# Fitting a nanobody to a bacterial nucleotidyltransferase domain

A tyrosine on an early helix of the target lends its broad aromatic ring to a site that also takes in strands and loops. The target is a bacterial polymerase beta nucleotidyltransferase domain-containing protein, possibly just one domain of it, and the binder is a 115-residue nanobody.

Target sequence: MERIYEEIAKIGRRNRVQKIVLFGSRARNTNHEKSDIDIAVYGCDDFEQFQHEVEEQTWTLLQYDIIDMEQDGISEELKQEIKKDGVILYEKI

Starting nanobody: QVQLQESGGGLVQAGGSLRLSCAASGSDFDGILMTWYRQAPGKQREWVATMIDVEIMSYASSVEGRFTLSRDNAKNTVYLQMNSLKPEDTAVYYCNLLTLDGVYWGQGTQVTVSS

All structures and outcomes here are computed, and none is measured. Numbering runs sequentially along each chain, with no antibody scheme. Each round makes a few swaps in the current lead, the best design so far, and compares the variant with it. CDR1, CDR2 and CDR3 are the nanobody's binding loops.

## Round 1: L33Q and G102I

What happens with L33Q in CDR1 and G102I in CDR3? The variant ranks far lower and has no reliable pose. The binder's Leu33 rests against target Tyr5, Glu6 and Leu89, while its Gly102 only grazes target Asn29. Polar glutamine may suit that largely greasy patch poorly, though either swap could be responsible.

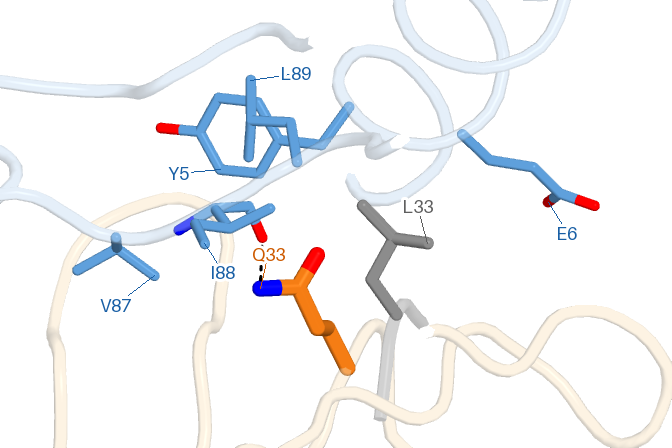
L33Q near target Tyr5, Glu6 and Leu89, with the old side chain gray, the new one orange and target residues blue. Dashes in these pictures mark polar contacts in a single prediction; some don't hold up in repeat predictions, and the text doesn't count them.

## Round 2: D30T and N96F

How do D30T in CDR1 and N96F in CDR3 fare? They rank lower, without a dependable placement. The binder's Asp30 and Asn96 merely brush target Arg3 and Val87, respectively. Removing a negative charge near arginine or adding a bulky ring might hurt, but such faint contacts settle little.

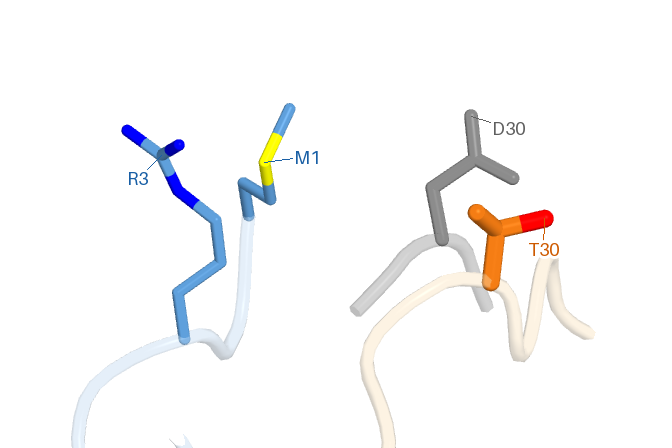
D30T beside target Met1 and Arg3.

## Round 3: D30S, S58P and L100Y

What follows from D30S, S58P and L100Y, one in each loop? The design ranks lower, and its pose is uncertain. Binder Asp30 and Ser58 only skim target Arg3 and Glu91, but Leu100 nestles against target Ile4 and Tyr5, its backbone hydrogen-bonded to Arg26. Tyrosine could crowd that spot, or proline could distort CDR2. The starting design remains the current lead.

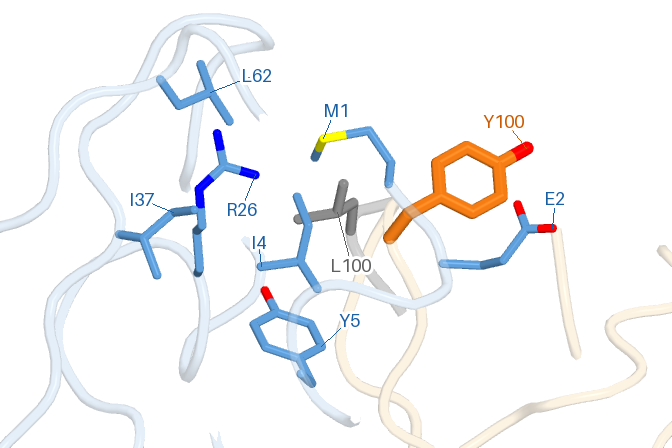
L100Y among target Ile4, Tyr5, Arg26, Ile37 and Leu62.

## Round 4: L33I and G102Y

Where do L33I and G102Y leave the design? It ranks higher, and both swaps carry forward. Binder Ile33 keeps target Tyr5 and Leu89 but leaves Glu6, and Tyr102 lies against target Asn29, which glycine hardly reached. The binder's Leu100 adds packing on target Arg26 and Ile37, and framework Arg45 bonds to the backbone of target Gly86, although Ile56 slips off target Lys10. Fuller seating of CDR3 may explain the gain.

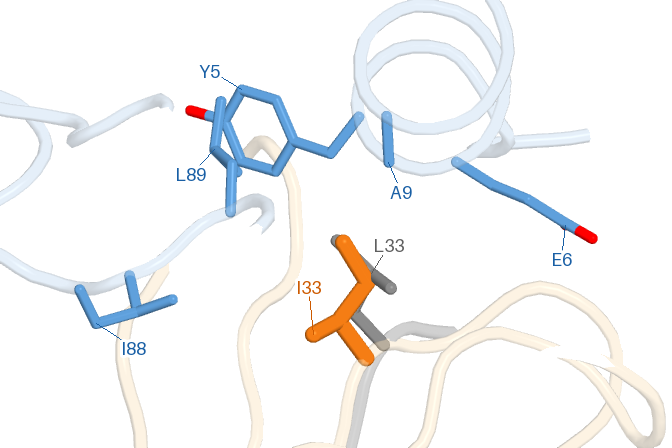
L33I near target Tyr5, Glu6 and Leu89.

## Round 5: I52Q and V103T

How does I52Q in CDR2 go with V103T in CDR3? The pair ranks far lower, with no trustworthy pose. In the current lead, Ile52 sits on target Ala9 and Tyr90. Binder Val103 touches target Ala27 and Val87, with a backbone hydrogen bond to Asn29. Both swaps bring polar groups to nonpolar contacts, a plausible cost.

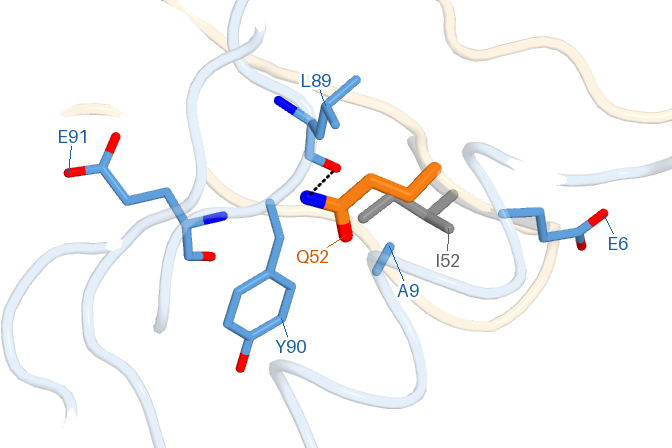
I52Q near target Ala9, Leu89 and Tyr90.

## Round 6: D53Y, L100I and Y102R

What comes of D53Y in CDR2 with L100I and Y102R in CDR3? This trio ranks lower. Binder Tyr53 removes a like-charge encounter with target Glu6, but also the salt bridge to Lys10. Ile100 keeps its backbone bond to target Arg26 and picks up Ile4, yet stops packing on Glu2, Arg26 and Leu62. Binder Arg102 scarcely meets target Asn29. Each swap gives something up, so none can be singled out.

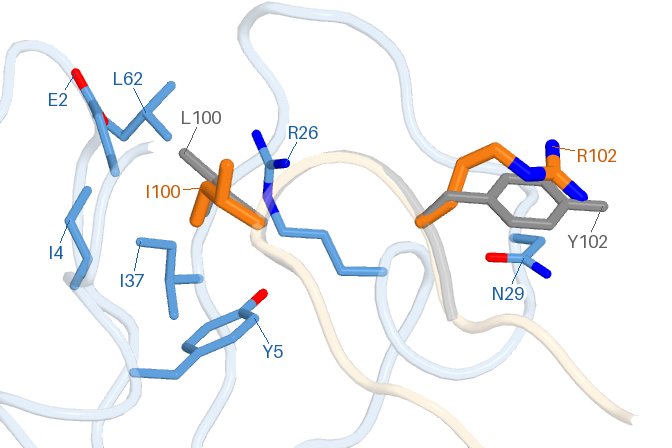
L100I and Y102R among target Tyr5, Arg26, Asn29, Ile37 and Leu62.

## Round 7: I56R and V103M

What do I56R in CDR2 and V103M in CDR3 do? They rank far lower and leave the pose unresolved. The binder's Ile56 leans on target Arg13, where another arginine could be repelled. Methionine keeps binder position 103 nonpolar, but may be too long for the space by target Ala27 and Val87.

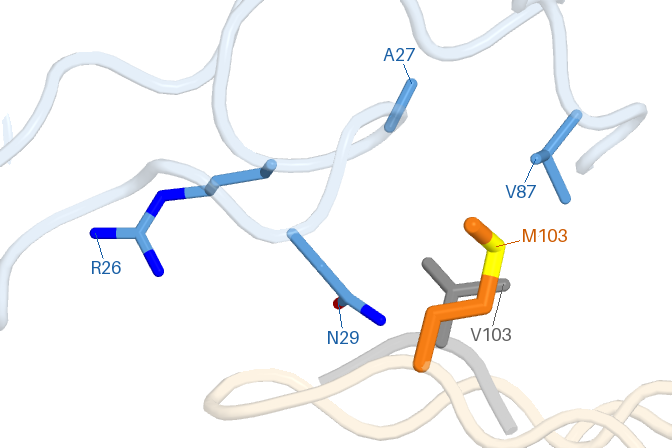
V103M near target Ala27, Asn29 and Val87.

## Round 8: G31D and S58N

How does the design take G31D in CDR1 and S58N in CDR2? It ranks lower. Binder Asp31 presses on target Arg3, which glycine barely reached, while the salt bridge from binder Asp30 to that arginine disappears. Asn58 retains serine's hydrogen bond to the backbone of target Glu91 and adds packing there. The lost bridge may outweigh the added contact.

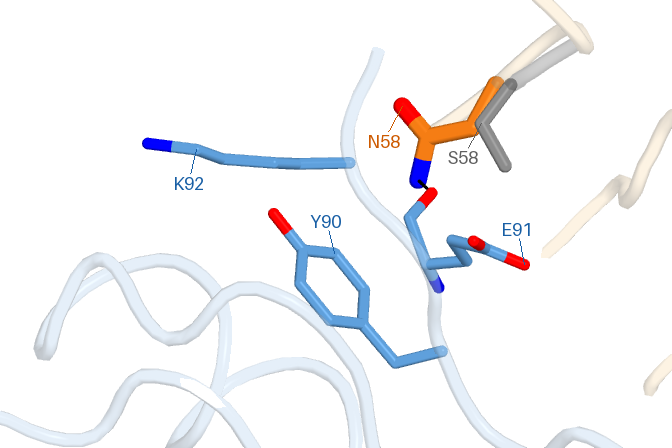
S58N beside target Tyr90, Glu91 and Lys92.

## Round 9: I52T and V103P

And I52T together with V103P? The result ranks far lower, with no convincing placement. Threonine offers target Ala9 and Tyr90 less nonpolar surface than the binder's isoleucine does. Proline lacks a backbone NH and restricts the chain, so it could disrupt the bond between binder position 103 and target Asn29.

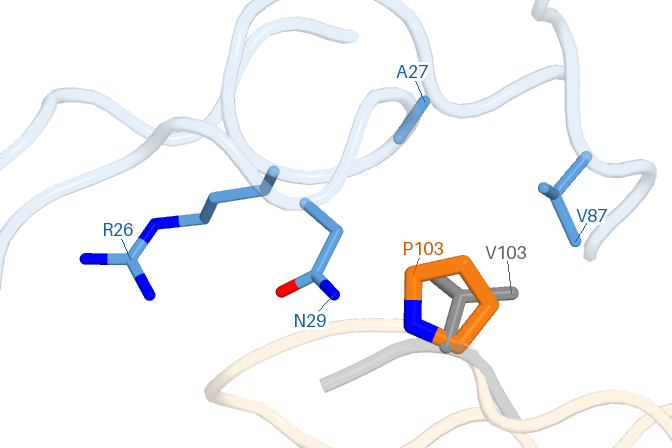
V103P near target Ala27, Asn29 and Val87.

## Round 10: I33V, N96H and Y102R

What is the effect of I33V, N96H and Y102R? The variant ranks about level with the current lead, which stays. Binder Val33 still meets target Tyr5 and Leu89, His96 settles against Val87, and Arg102 loosens the contact with Asn29. Hydrogen bonds from binder Tyr37 and Arg45 to the target backbone vanish, while binder Thr50 and Glu55 form new ones to target Ile88 and Arg13. Gains and losses seem to cancel.

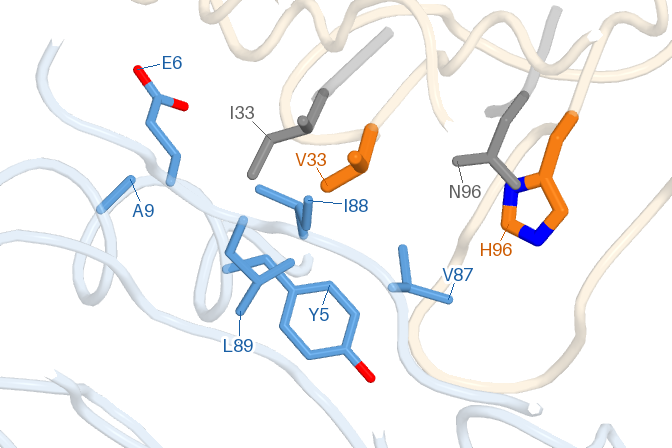
I33V and N96H near target Tyr5, Val87, Ile88 and Leu89.

## Round 11: S58Y and V103S

Where do S58Y and V103S land? They rank far lower, and no pose is dependable. The binder's Ser58 bonds to the backbone of target Glu91, a job a long tyrosine is unlikely to copy. Serine at binder position 103 also gives up the methyl groups that face target Ala27 and Val87. Either loss could matter.

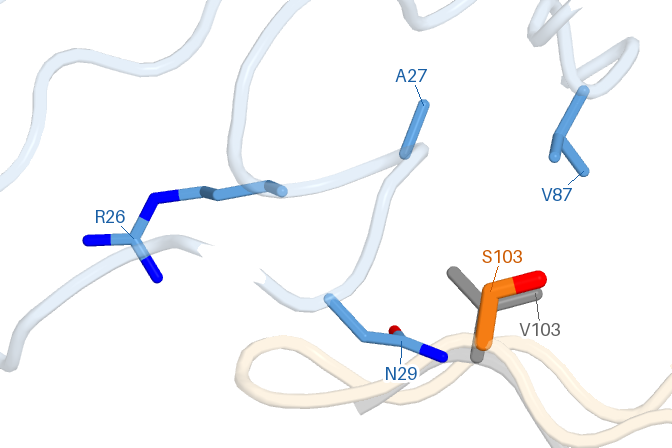
V103S near target Ala27, Asn29 and Val87.

## Round 12: I33V and Y102G

What about I33V with Y102G? This version ranks lower. Binder Val33 keeps target Tyr5 but loses Leu89, Gly102 only grazes Asn29, and Leu100 stops packing on Arg26, Ile37 and Leu62. Since Val33 was tolerated in round 10, suspicion falls on glycine: a side chain at binder position 102 may help seat the loop.

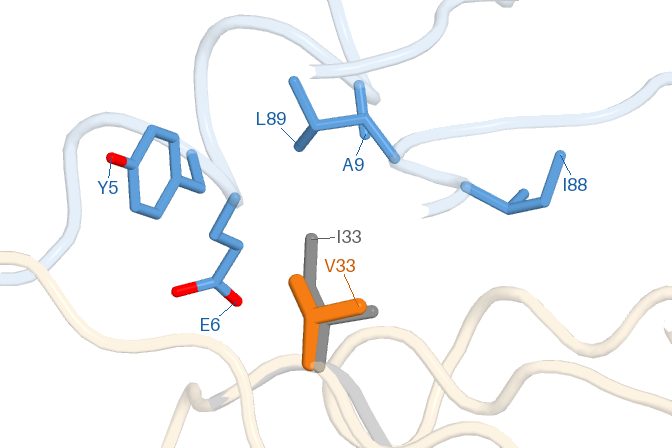
I33V near target Tyr5 and Leu89.

## Round 13: I32R and M57T

How do I32R in CDR1 and M57T in CDR2 compare? They rank far higher and become part of the current lead. Binder Ile32 hardly touched target Glu6, whereas Arg32 forms a salt bridge with Glu2 and lies along Arg3 despite their like charges. Binder Asp30 trades its salt bridge to target Arg3 for a backbone hydrogen bond, and Ile33 gains packing and a backbone bond to Glu6, from which the binder's Asp53 withdraws. Thr57 just brushes target Ile93, where methionine had no steady contact. Arginine is the likelier contributor, though it is never tested alone.

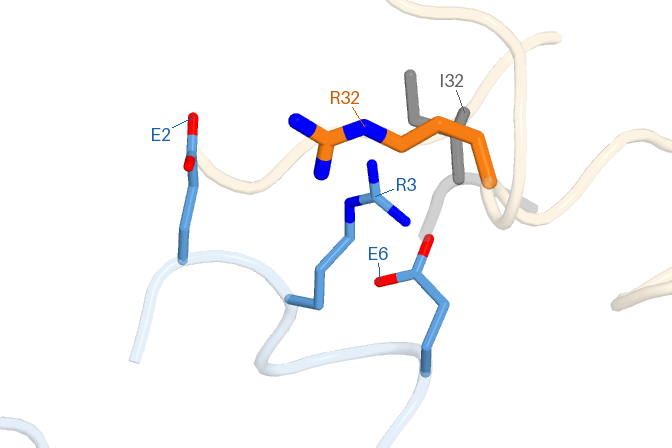
I32R beside target Glu2, Arg3 and Glu6.

## Round 14: G31D and L100I

What do G31D and L100I bring to this lead? The design ranks far lower. Binder Asp31 gains a salt bridge to target Arg3, but Arg32 loses its bridge to Glu2 and Asp30 its backbone bond to Arg3. Binder Ile100 again gives up packing on target Arg26. The new charge pair apparently fails to repay the contacts lost.

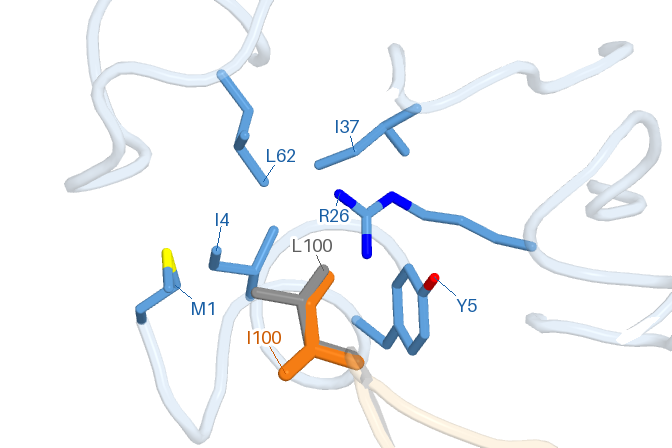
L100I among target Ile4, Tyr5, Arg26, Ile37 and Leu62.

## Round 15: L98E and Y102R

How does CDR3 respond to L98E and Y102R? The variant ranks far lower and lacks a reliable pose. Binder Leu98 lies among target Tyr5, Val87 and Leu89, and Tyr102 against Asn29. Arg102 was tolerated in round 10, so burying glutamate's charge in that nonpolar patch is the more probable cause.

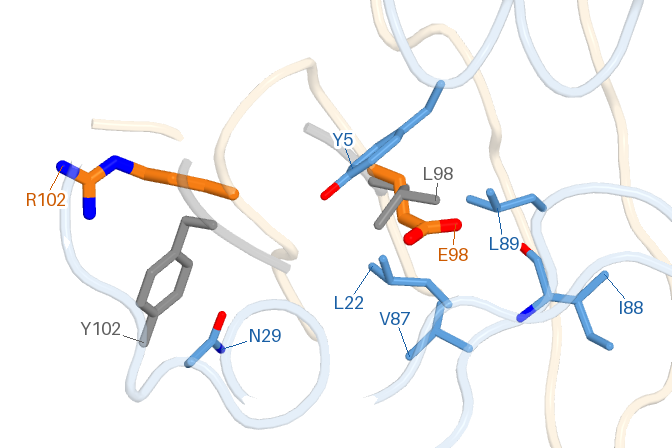
L98E and Y102R, overlaid on the earlier design's pose, near target Tyr5, Asn29, Val87 and Leu89.

## Round 16: F29V, I56T and L98I

What results from F29V, I56T and L98I, spread across the three loops? The set ranks higher, and all three swaps are kept. Binder Thr56 replaces packing on target Arg13 with a hydrogen bond, and Ile98 preserves the contacts with Tyr5, Val87 and Leu89. Binder position 29 has no steady contact before or after, and framework Tyr37 loses packing on target Ile88. The new bond is a plausible benefit, but the credit cannot be divided.

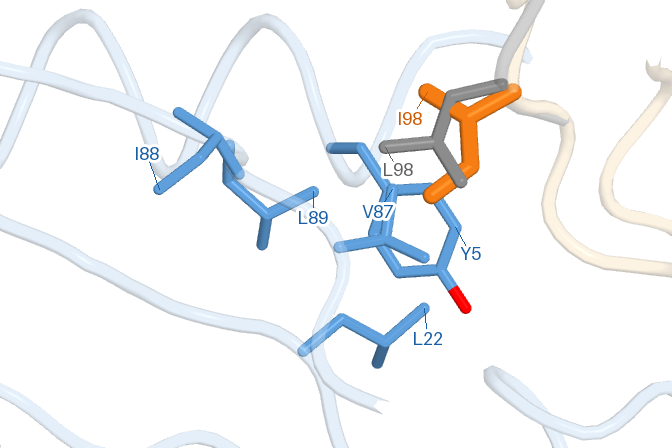
L98I among target Tyr5, Val87 and Leu89.

## Round 17: R32L and V103I

Where do R32L and V103I place the design? It ranks far lower. Binder Leu32 cannot form the salt bridge to target Glu2, and CDR1 loses backbone bonds to target Arg3 and Glu6. Binder Ile103 keeps valine's contacts with target Asn29 and Val87 and adds Ala27. The visible damage points to the missing arginine, without clearing isoleucine.

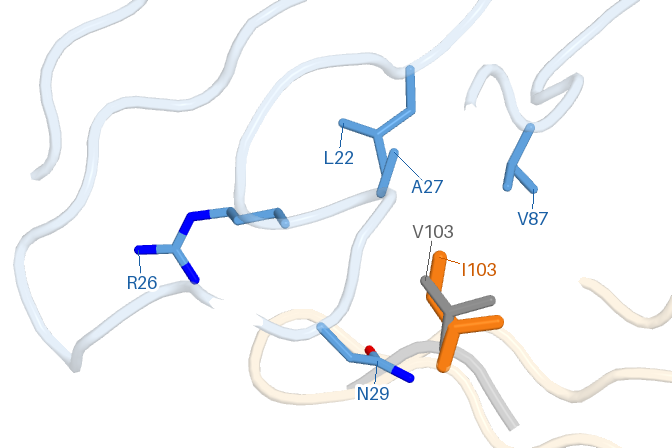
V103I near target Ala27, Asn29 and Val87.

## Round 18: D30Y and Y102W

What changes with D30Y and Y102W? The ranking is about the same, and neither swap is kept. Binder Tyr30 preserves the bond to target Arg3, which uses the binder's backbone, and Trp102 covers target Asn29 as tyrosine did. A new salt bridge from binder Asp53 to target Arg13 and packing of Thr56 on Ile93 bring no clear gain.

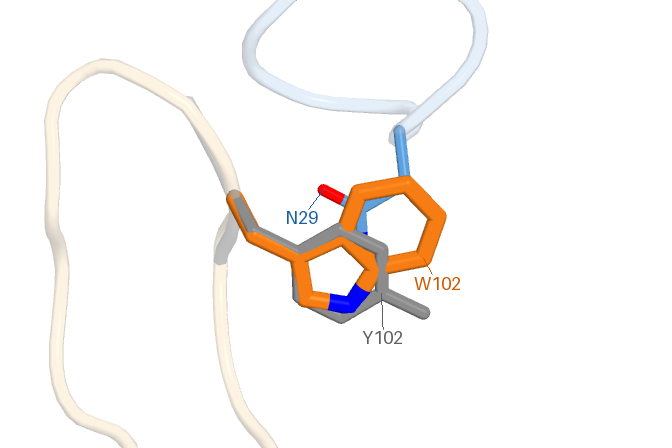
Y102W beside target Asn29.

## The resulting design

The best design comes from round 16 and carries F29V, I32R, L33I, I56T, M57T, L98I and G102Y. It ranks far higher than the start, and its interface is predicted with confidence.

Final nanobody: QVQLQESGGGLVQAGGSLRLSCAASGSDVDGRIMTWYRQAPGKQREWVATMIDVETTSYASSVEGRFTLSRDNAKNTVYLQMNSLKPEDTAVYYCNLITLDYVYWGQGTQVTVSS

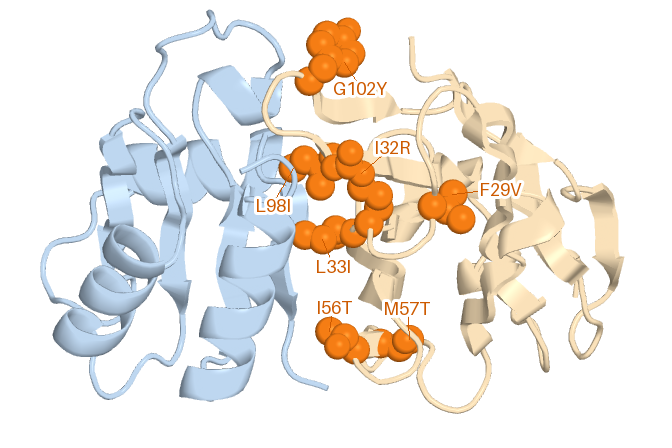
The whole final complex, with the target pale blue, the binder pale orange and side chains that differ from the start as orange spheres.

## What this target wants

The predictions favor aliphatic side chains around target Tyr5: isoleucine at binder positions 33 and 98, both also reaching Leu89, and leucine at 100, reaching Arg26, Ile37 and Leu62. They favor keeping binder Val103 against target Val87, with an aromatic ring at binder position 102 over Asn29.

Around this core, they favor binder Arg32 paired with target Glu2, a CDR1 backbone bonded to Arg3 and Glu6, and small hydroxyl side chains at binder positions 56 and 58 for Arg13 and Glu91. The framework contributes too, with Tyr37, Arg45, Trp47 and Trp105 lining the target stretch from Gly86 to Glu91.

Binder changes to avoid are polar or charged residues at 33, 52 and 98, aspartate at 31, glycine at 102, and replacement of Arg32, Leu100 or Val103. Each appears only in lower-ranking variants of the current lead, but always alongside other swaps, so these cautions remain inferences.